Changing a minibinder against a bacterial helix-hairpin-helix protein

A tryptophan, the first of two neighbors in one helix, was the most distinctive residue of the site studied here. It belonged to the target, a bacterial helix-hairpin-helix domain-containing protein, and the binder was a miniprotein of 81 residues. All structures and effects were computed from models and interface scores, with none measured by experiment.

Target sequence: MNPTKVIRSRTRRLVDLPNIGPASAADLRLLGIREPADLVGRDPWVMYEQLCEMTACRQDPCVLDVFISVTRFMSGHDPRPWWDFTEERKKTLAARRNSPAGTPEHSAHVSKDS

Starting binder sequence: RSFKDKGYSKKDLLKAFKELVSAGKISRSAYVHIDQFEMMLEDEETDLEEILKFLEKMADASSDDMKEVLKALANIVKELQ

Modelled complex:
Amino acid sequence: MNPTKVIRSRTRRLVDLPNIGPASAADLRLLGIREPADLVGRDPWVMYEQLCEMTACRQDPCVLDVFISVTRFMSGHDPRPWWDFTEERKKTLAARRNSPAGTPEHSAHVSKDS
Amino acid sequence: RSFKDKGYSKKDLLKAFKELVSAGKISRSAYVHIDQFEMMLEDEETDLEEILKFLEKMADASSDDMKEVLKALANIVKELQ
Repeated sequence: MNPTKVIRSRTRRLVDLPNIGPASAADLRLLGIREPADLVGRDPWVMYEQLCEMTACRQDPCVLDVFISVTRFMSGHDPRPWWDFTEERKKTLAARRNSPAGTPEHSAHVSKDS
Repeated sequence: RSFKDKGYSKKDLLKAFKELVSAGKISRSAYVHIDQFEMMLEDEETDLEEILKFLEKMADASSDDMKEVLKALANIVKELQ
């Protein structure tokens, strides 16, 4: 289904989300995301890096664009095709290369009691 | 309807895409593109012109390897018009 045709009130399963087919849903489940509500407040950049680590494989950058699209959708924005986010991703990558702070805690399991 | 007049089905296009991905030795991340293409094809309102627009958008956003595969698929679709 065209991602722009997703109807918010009908998104119960991961595959009901924009841009999410069976393989992308499986990737989300690897990240501990079992239903759309689990995406609320998640950082798509952290999700991408965690997936690459868990699979021991550098994923195609479009996977990150998909993660941006579904986290943006779950934050209340209209459903959009994943390629609408490609330029934003490229701009952010360029900005991160100019910053001394990279991806902060790629492999960390941080327990926080604050 | 123009798909059926040319003897191509939407399943044939999906098969052609998968064959091009295999021939191009694209990484296993190609599943995102294949899933997205399949989902677009399942929309009964999708015609050849919309498919071409879709492929161009995907190609613009994709890595160089996948871009070449998507351009090859777009050429196949153009031949059906």

That tryptophan was the target's Trp82. In the starting model, it and Trp83 lay against the binder's fourth helix. The binder's third helix ran past the target's Ile20, Gly21 and Ala23 and also touched the target's Asp60, Cys62 and Val63. Each mutant was made from the running best, initially this starting design, and compared with it.

The first mutant had histidine in place of Met39, in the binder's third helix, and it ranked worse. Methionine had rested on the target's Ile20 and Gly21, whereas histidine touched only the target's Met1. A flexible, nonpolar chain probably suited this loop better than a polar ring. Met39 stayed.

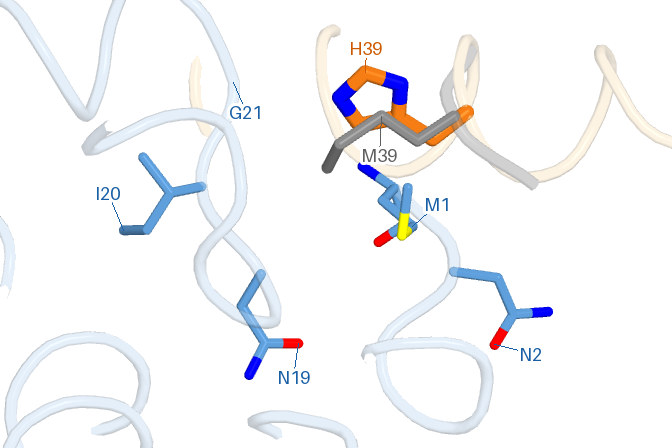
Histidine in place of Met39 near the target's Met1, Ile20 and Gly21, with the old side chain gray, the new one orange and target residues blue. These views use one predicted model apiece and draw its polar contacts as dashes; some don't hold up in repeat predictions, and the text doesn't count them.

Next came glycine in place of Lys25, glutamate in place of Asp35 and aspartate in place of Glu50, a combination predicted to bind more tightly. Binder positions 25 and 50 had no lasting contact with the target before or after. In the third helix, Asp35 had hydrogen-bonded to the backbone of the target's Ala23, while the longer Glu35 reached the backbone of Gly21, Ala23 and Ser24, plus the Ser24 side chain. These residues lay at the start of a target helix, where exposed backbone NH groups typically welcome a carboxylate. This mutant alone could not apportion the credit, but all three changes entered the running best.

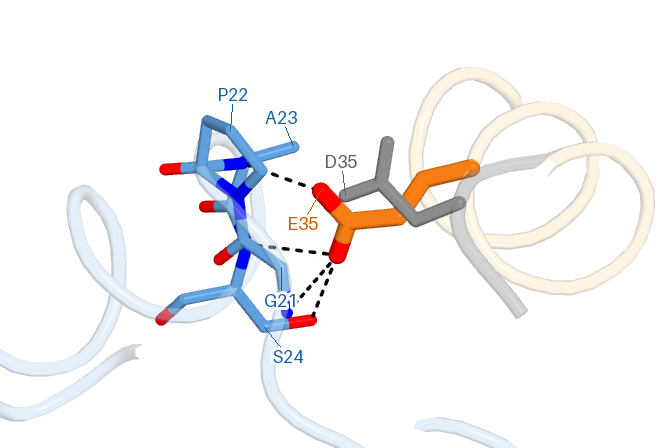
Glutamate in place of Asp35 beside the target's Gly21, Pro22, Ala23 and Ser24.

Putting aspartate back in place of Glu35 was predicted to be deleterious. The shorter side chain kept its hydrogen bond to the target's Ala23 but lost those to Gly21 and Ser24, and new contacts from the binder's Arg28 and Ser29 did not compensate. This isolated a benefit of glutamate, probably its extra reach, and Glu35 was kept.

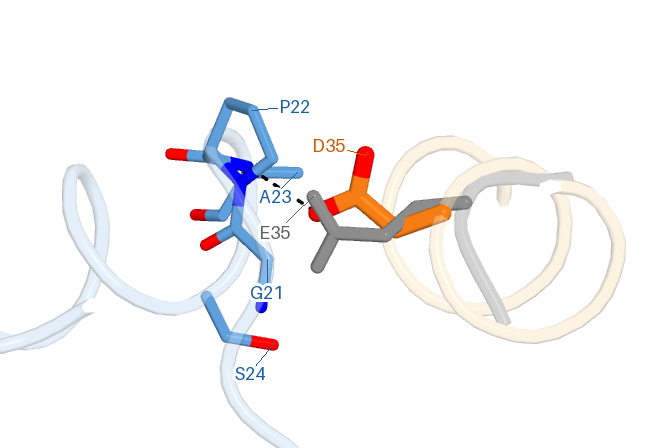
Aspartate in place of Glu35, shown with the target's Gly21 through Ser24.

With lysine in place of Glu35, the design was expected to be a far weaker binder. Lysine merely leaned on the target's Pro22, making none of glutamate's hydrogen bonds, and the binder's Val32 and Met39 lost packing too. A positive group cannot accept hydrogen bonds from backbone NH groups, which likely made it a poor match for the start of this helix. The change was dropped.

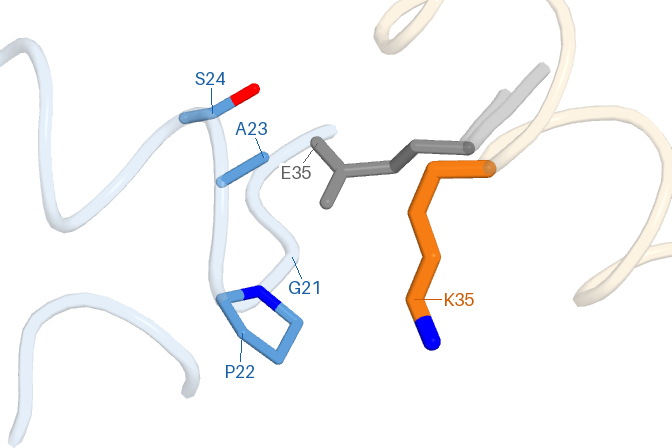
Lysine in place of Glu35 next to the target's Gly21, Pro22, Ala23 and Ser24.

Lysine in place of Met39 ranked far worse. In the running best, methionine covered the target's Asn19, Ile20 and Gly21, but lysine only grazed Met1. As with histidine, a more polar side chain had left the loop, suggesting that nonpolar packing mattered here. Methionine was again retained.

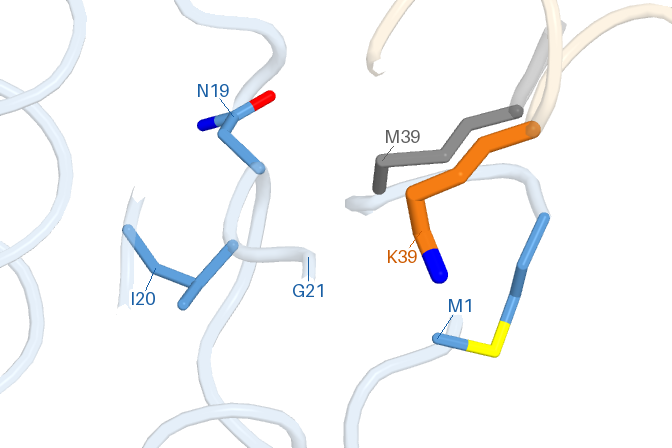
Lysine in place of Met39, with the target's Met1, Asn19, Ile20 and Gly21.

A mutant with tyrosine in place of Asp65, in the binder's fifth helix, was inferior by the score and was set aside. Neither side chain held a steady contact with the target. Nearby, the binder's Ser63 lost its hydrogen bond to the target's Asp60, while the binder's Arg28 and Ser29 gained contacts. These mixed shifts gave no clear explanation.

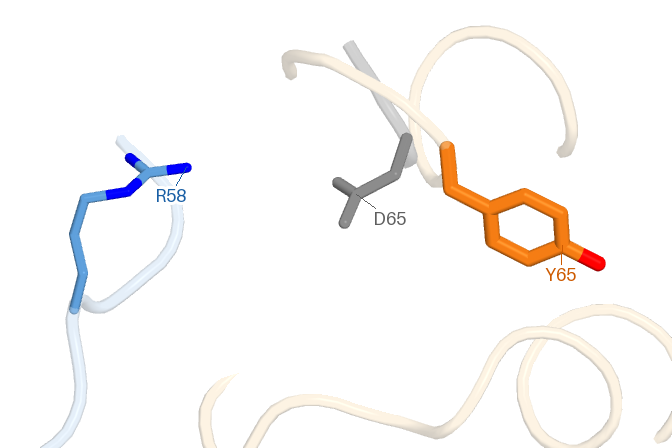
Tyrosine in place of the binder's Asp65, with the target's Arg58.

Tryptophan in place of Tyr31, aspartate in place of Lys57 and glutamate in place of Ala61 were together predicted to bind far more weakly. In the third helix, Tyr31 had lain on the target's Ala23 and hydrogen-bonded to Asp27, whereas tryptophan just brushed Ala23. In the fourth, the binder's position 57 lost its packing on the target's Trp83. The binder's position 61 left the target's Trp82 and Thr86 for contact with Pro61 and a salt bridge to Arg89. The whole pose shifted, and no single change could be blamed. None was carried forward.

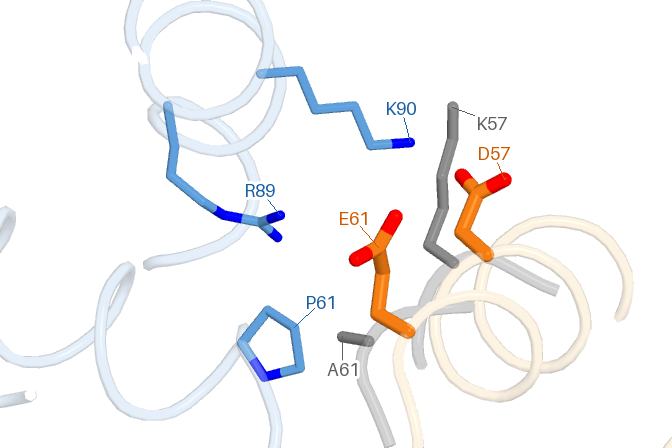
Glutamate in place of Ala61 and aspartate in place of Lys57 near the target's Pro61, Arg89 and Lys90, with the old binder laid onto the new pose.

Another mutant combined tyrosine in place of Ser2, isoleucine in place of Tyr31 and aspartate in place of Glu35, and was predicted to be neutral. Position 2, in the binder's first helix, stayed clear of the target. Isoleucine lacked the hydrogen bond to the target's Asp27, and aspartate again lost those to Gly21 and Ser24. Since aspartate alone had ranked worse, the other changes may have offset it, though the contacts did not show how. The running best was unchanged.

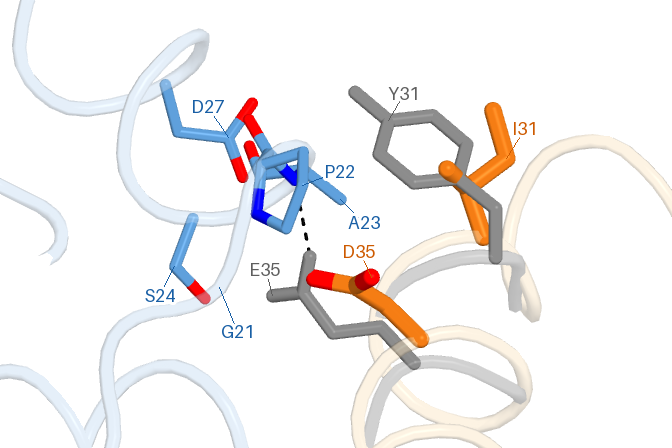
Aspartate in place of Glu35 and isoleucine in place of Tyr31, beside the target's Gly21 through Ser24 and Asp27.

Aspartate in place of Tyr31, on its own, ranked about the same. It gave up the hydrogen bond to the target's Asp27 and hardly reached Ala23. Tyrosine's contacts therefore seemed dispensable in this design, although with no gain from the change, Tyr31 remained.

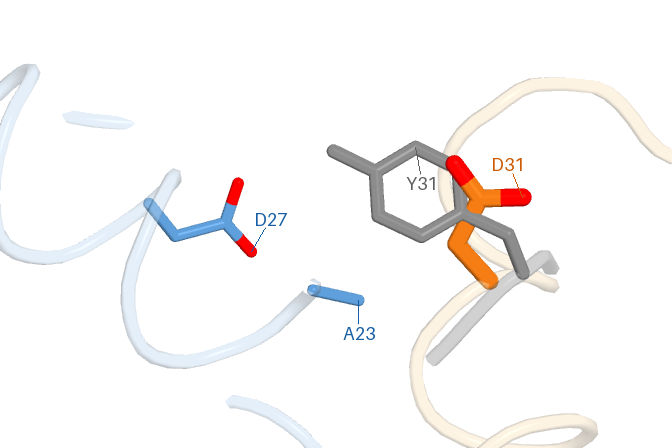
Aspartate in place of Tyr31 near the target's Ala23 and Asp27.

Serine in place of Val32, in the third helix, was expected to give a weaker binder. Valine had packed against the target's Val63, while serine made only glancing contact with Ser24, Cys62 and Val63. The smaller, polar side chain probably left a hydrophobic spot poorly covered, so valine was kept.

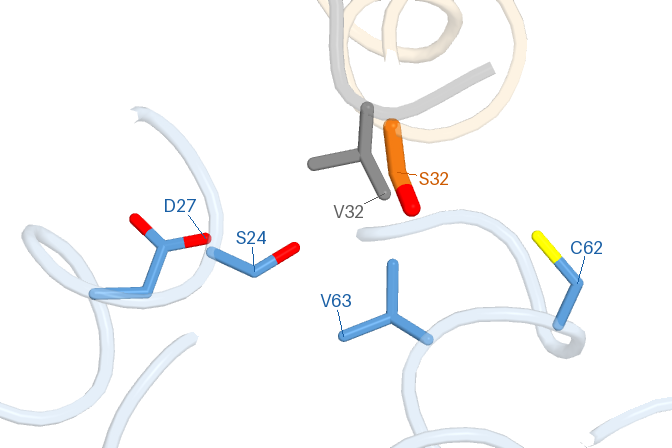
Serine in place of Val32 among the target's Ser24, Asp27, Cys62 and Val63.

The mutant with leucine in place of Ala61 was far inferior by the score. Leucine kept alanine's packing on the target's Trp82 and Thr86 and added Trp83, but the backbone hydrogen bond to Arg89 disappeared. The binder's His33 also lost its hydrogen bond to the target's Asp60, and the binder's own Asp60 lost its backbone bond to the target's Lys90. Extra bulk plausibly kept the fourth helix from seating closely, a reading consistent with the earlier mutant containing glutamate here. Ala61 stayed.

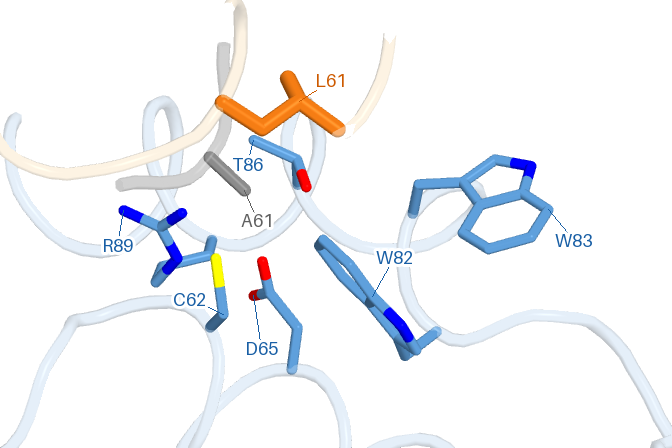
Leucine in place of Ala61, with target residues including Trp82, Trp83, Thr86 and Arg89.

Proline in place of Ser29, in the loop before the binder's third helix, was predicted to be beneficial. Serine had only skimmed the target's Cys57, Gln59 and Asp60. Proline settled against Cys57 and Gln59, and the binder's Arg28 gained a hydrogen bond to the Gln59 backbone. The ring may have both supplied packing surface and stiffened the binder's loop. This mutant became the running best.

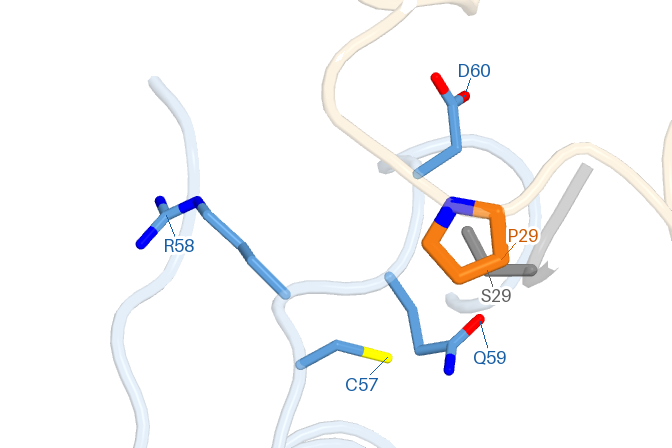
Proline in place of Ser29 beside the target's Cys57, Arg58, Gln59 and Asp60.

With proline in place of His33, early in the third helix, the design ranked better. Proline preserved the packing on the target's Asp60 and Cys62 but gave up histidine's hydrogen bond to that aspartate, whose partner also switched from the binder's Ser63 to Ser62. The binder's Arg28 and Tyr31 gained packing on the target's Pro61 and Gln59, respectively. Proline is often tolerated in a helix's first turn, and its compact ring may have allowed a closer fit. It joined the running best.

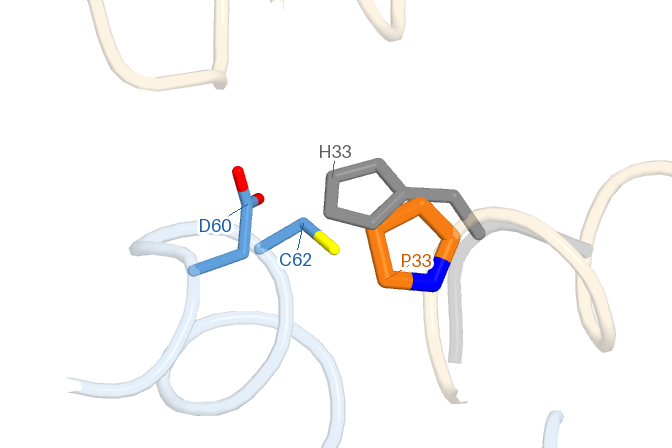
Proline in place of His33 against the target's Asp60 and Cys62.

Asparagine in place of the binder's Asp60, in the fourth helix, was predicted to be neutral. The salt bridge to the target's Lys90 gave way to hydrogen bonds with Glu87 and Lys90, while the backbone bond to Lys90 persisted. One polar arrangement apparently served as well as the other, and aspartate was retained.

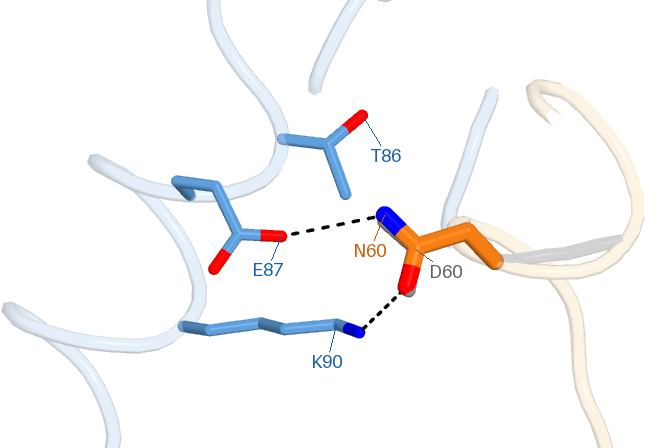
Asparagine in place of the binder's Asp60 near the target's Thr86, Glu87 and Lys90.

A mutant carrying asparagine in place of Asp5, in the binder's first helix, was predicted to bind more weakly and was not kept. Neither residue had a stable target contact. The binder's Arg28 and Tyr31 lost their recently gained packing, but the contacts did not explain how this change caused that.

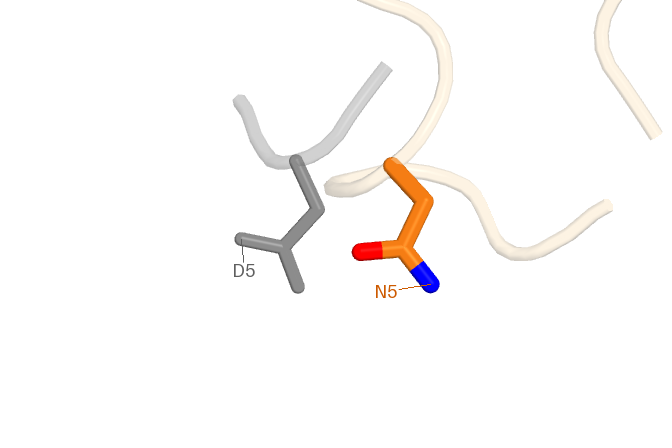
Asparagine in place of Asp5, with no target residue close enough to draw.

Glutamine in place of Arg1 made no real difference to the ranking. This end of the binder did not engage the target with either residue, which probably made its charge unimportant. Arg1 stayed.

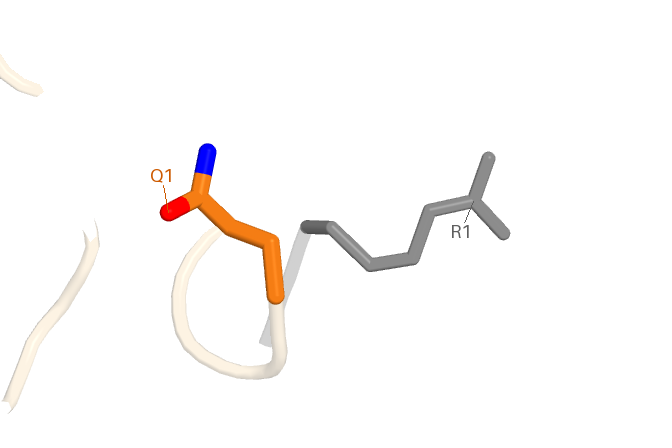
Glutamine in place of Arg1, with no target residue near enough to show.

For arginine in place of Lys67, in the binder's fifth helix, the prediction was neutral. The charge was conserved and neither side chain made regular contact with the target. The running best kept its lysine.

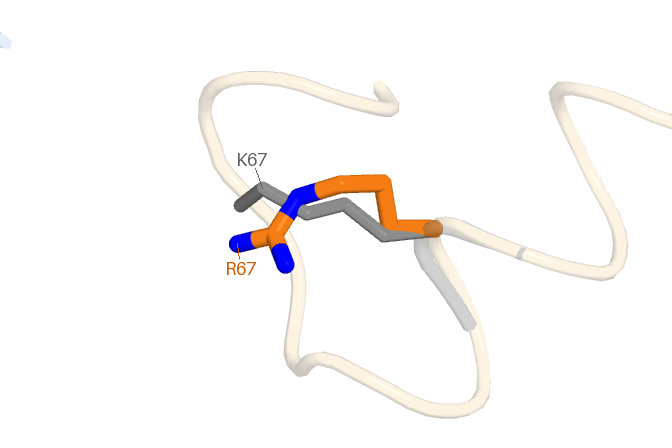
Arginine in place of Lys67, with no target residue within drawing range.

Lysine in place of Arg28, arginine in place of Tyr31 and isoleucine in place of Ser62 together ranked worse. From its loop, Arg28 had hydrogen-bonded to the target's Tyr48 and Gln59 backbone, packed along Arg58, Gln59 and Pro61, and formed a salt bridge with Asp113. Lysine touched only the target's Cys57. Arginine at binder position 31 traded tyrosine's packing and hydrogen bonds for a salt bridge to the target's Asp27. Isoleucine, in the loop after the fourth helix, touched the target's Asp60 without serine's hydrogen bond, though the binder's Ser63 resumed that role. Losing the Arg28 network was a plausible cause, but no change was isolated, and all were discarded.

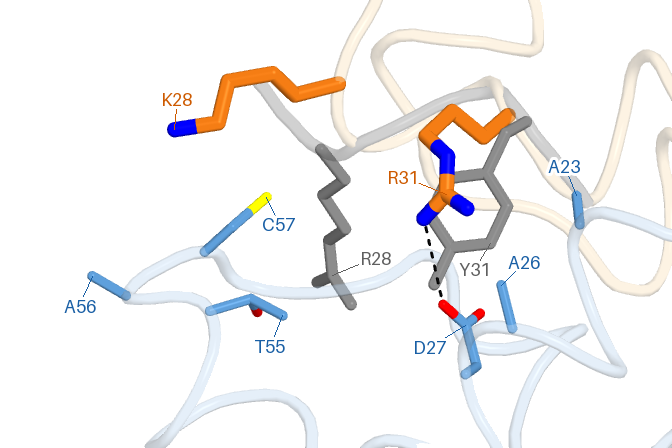
Lysine in place of Arg28 and arginine in place of Tyr31 near the target's Ala23, Asp27, Thr55 and Cys57, with the old binder laid onto the new pose.

The best design overall was therefore the mutant that introduced Pro33, which also carried Gly25, Pro29, Glu35 and Asp50. It ranked far better than the start, and its interface was predicted with confidence.

Final binder sequence: RSFKDKGYSKKDLLKAFKELVSAGGISRPAYVPIEQFEMMLEDEETDLEDILKFLEKMADASSDDMKEVLKALANIVKELQ

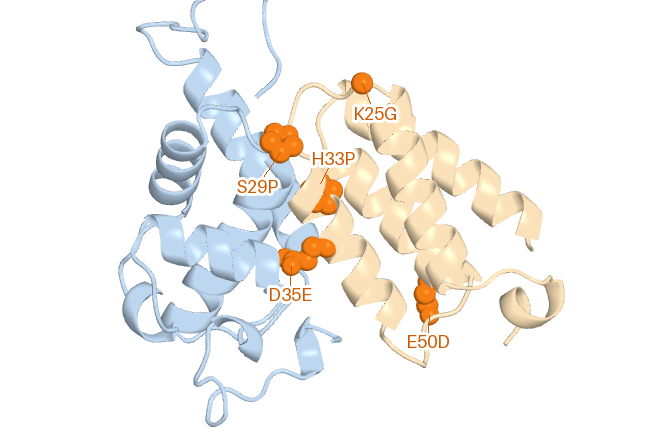
The whole final complex, with the target pale blue, the binder pale orange and the side chains that differ from the start as orange spheres.

For this target, the predictions favored glutamate at binder position 35, facing the target's Gly21 to Ser24, with nonpolar support from Met39 on the target's Asn19 to Gly21 and Val32 on its Val63. They favored prolines at binder positions 29 and 33, against the target's stretch from Cys57 to Cys62, and a small alanine at binder position 61, against the target's Trp82 and Thr86. The binder's Gln36, Phe54, Lys57 and Met58 also met the tryptophan pair, and Arg28 made extensive contacts, but none of these was changed alone. Binder positions 31 and 60 tolerated the single alternatives tried.

The predictions argued against lysine at binder position 35 and, less consistently, aspartate there. They also disfavored histidine or lysine at 39, serine at 32 and bulk at 61. Positions away from the interface still called for care, since the changes at the binder's Asp5 and Asp65 ranked worse without steadily touching the target.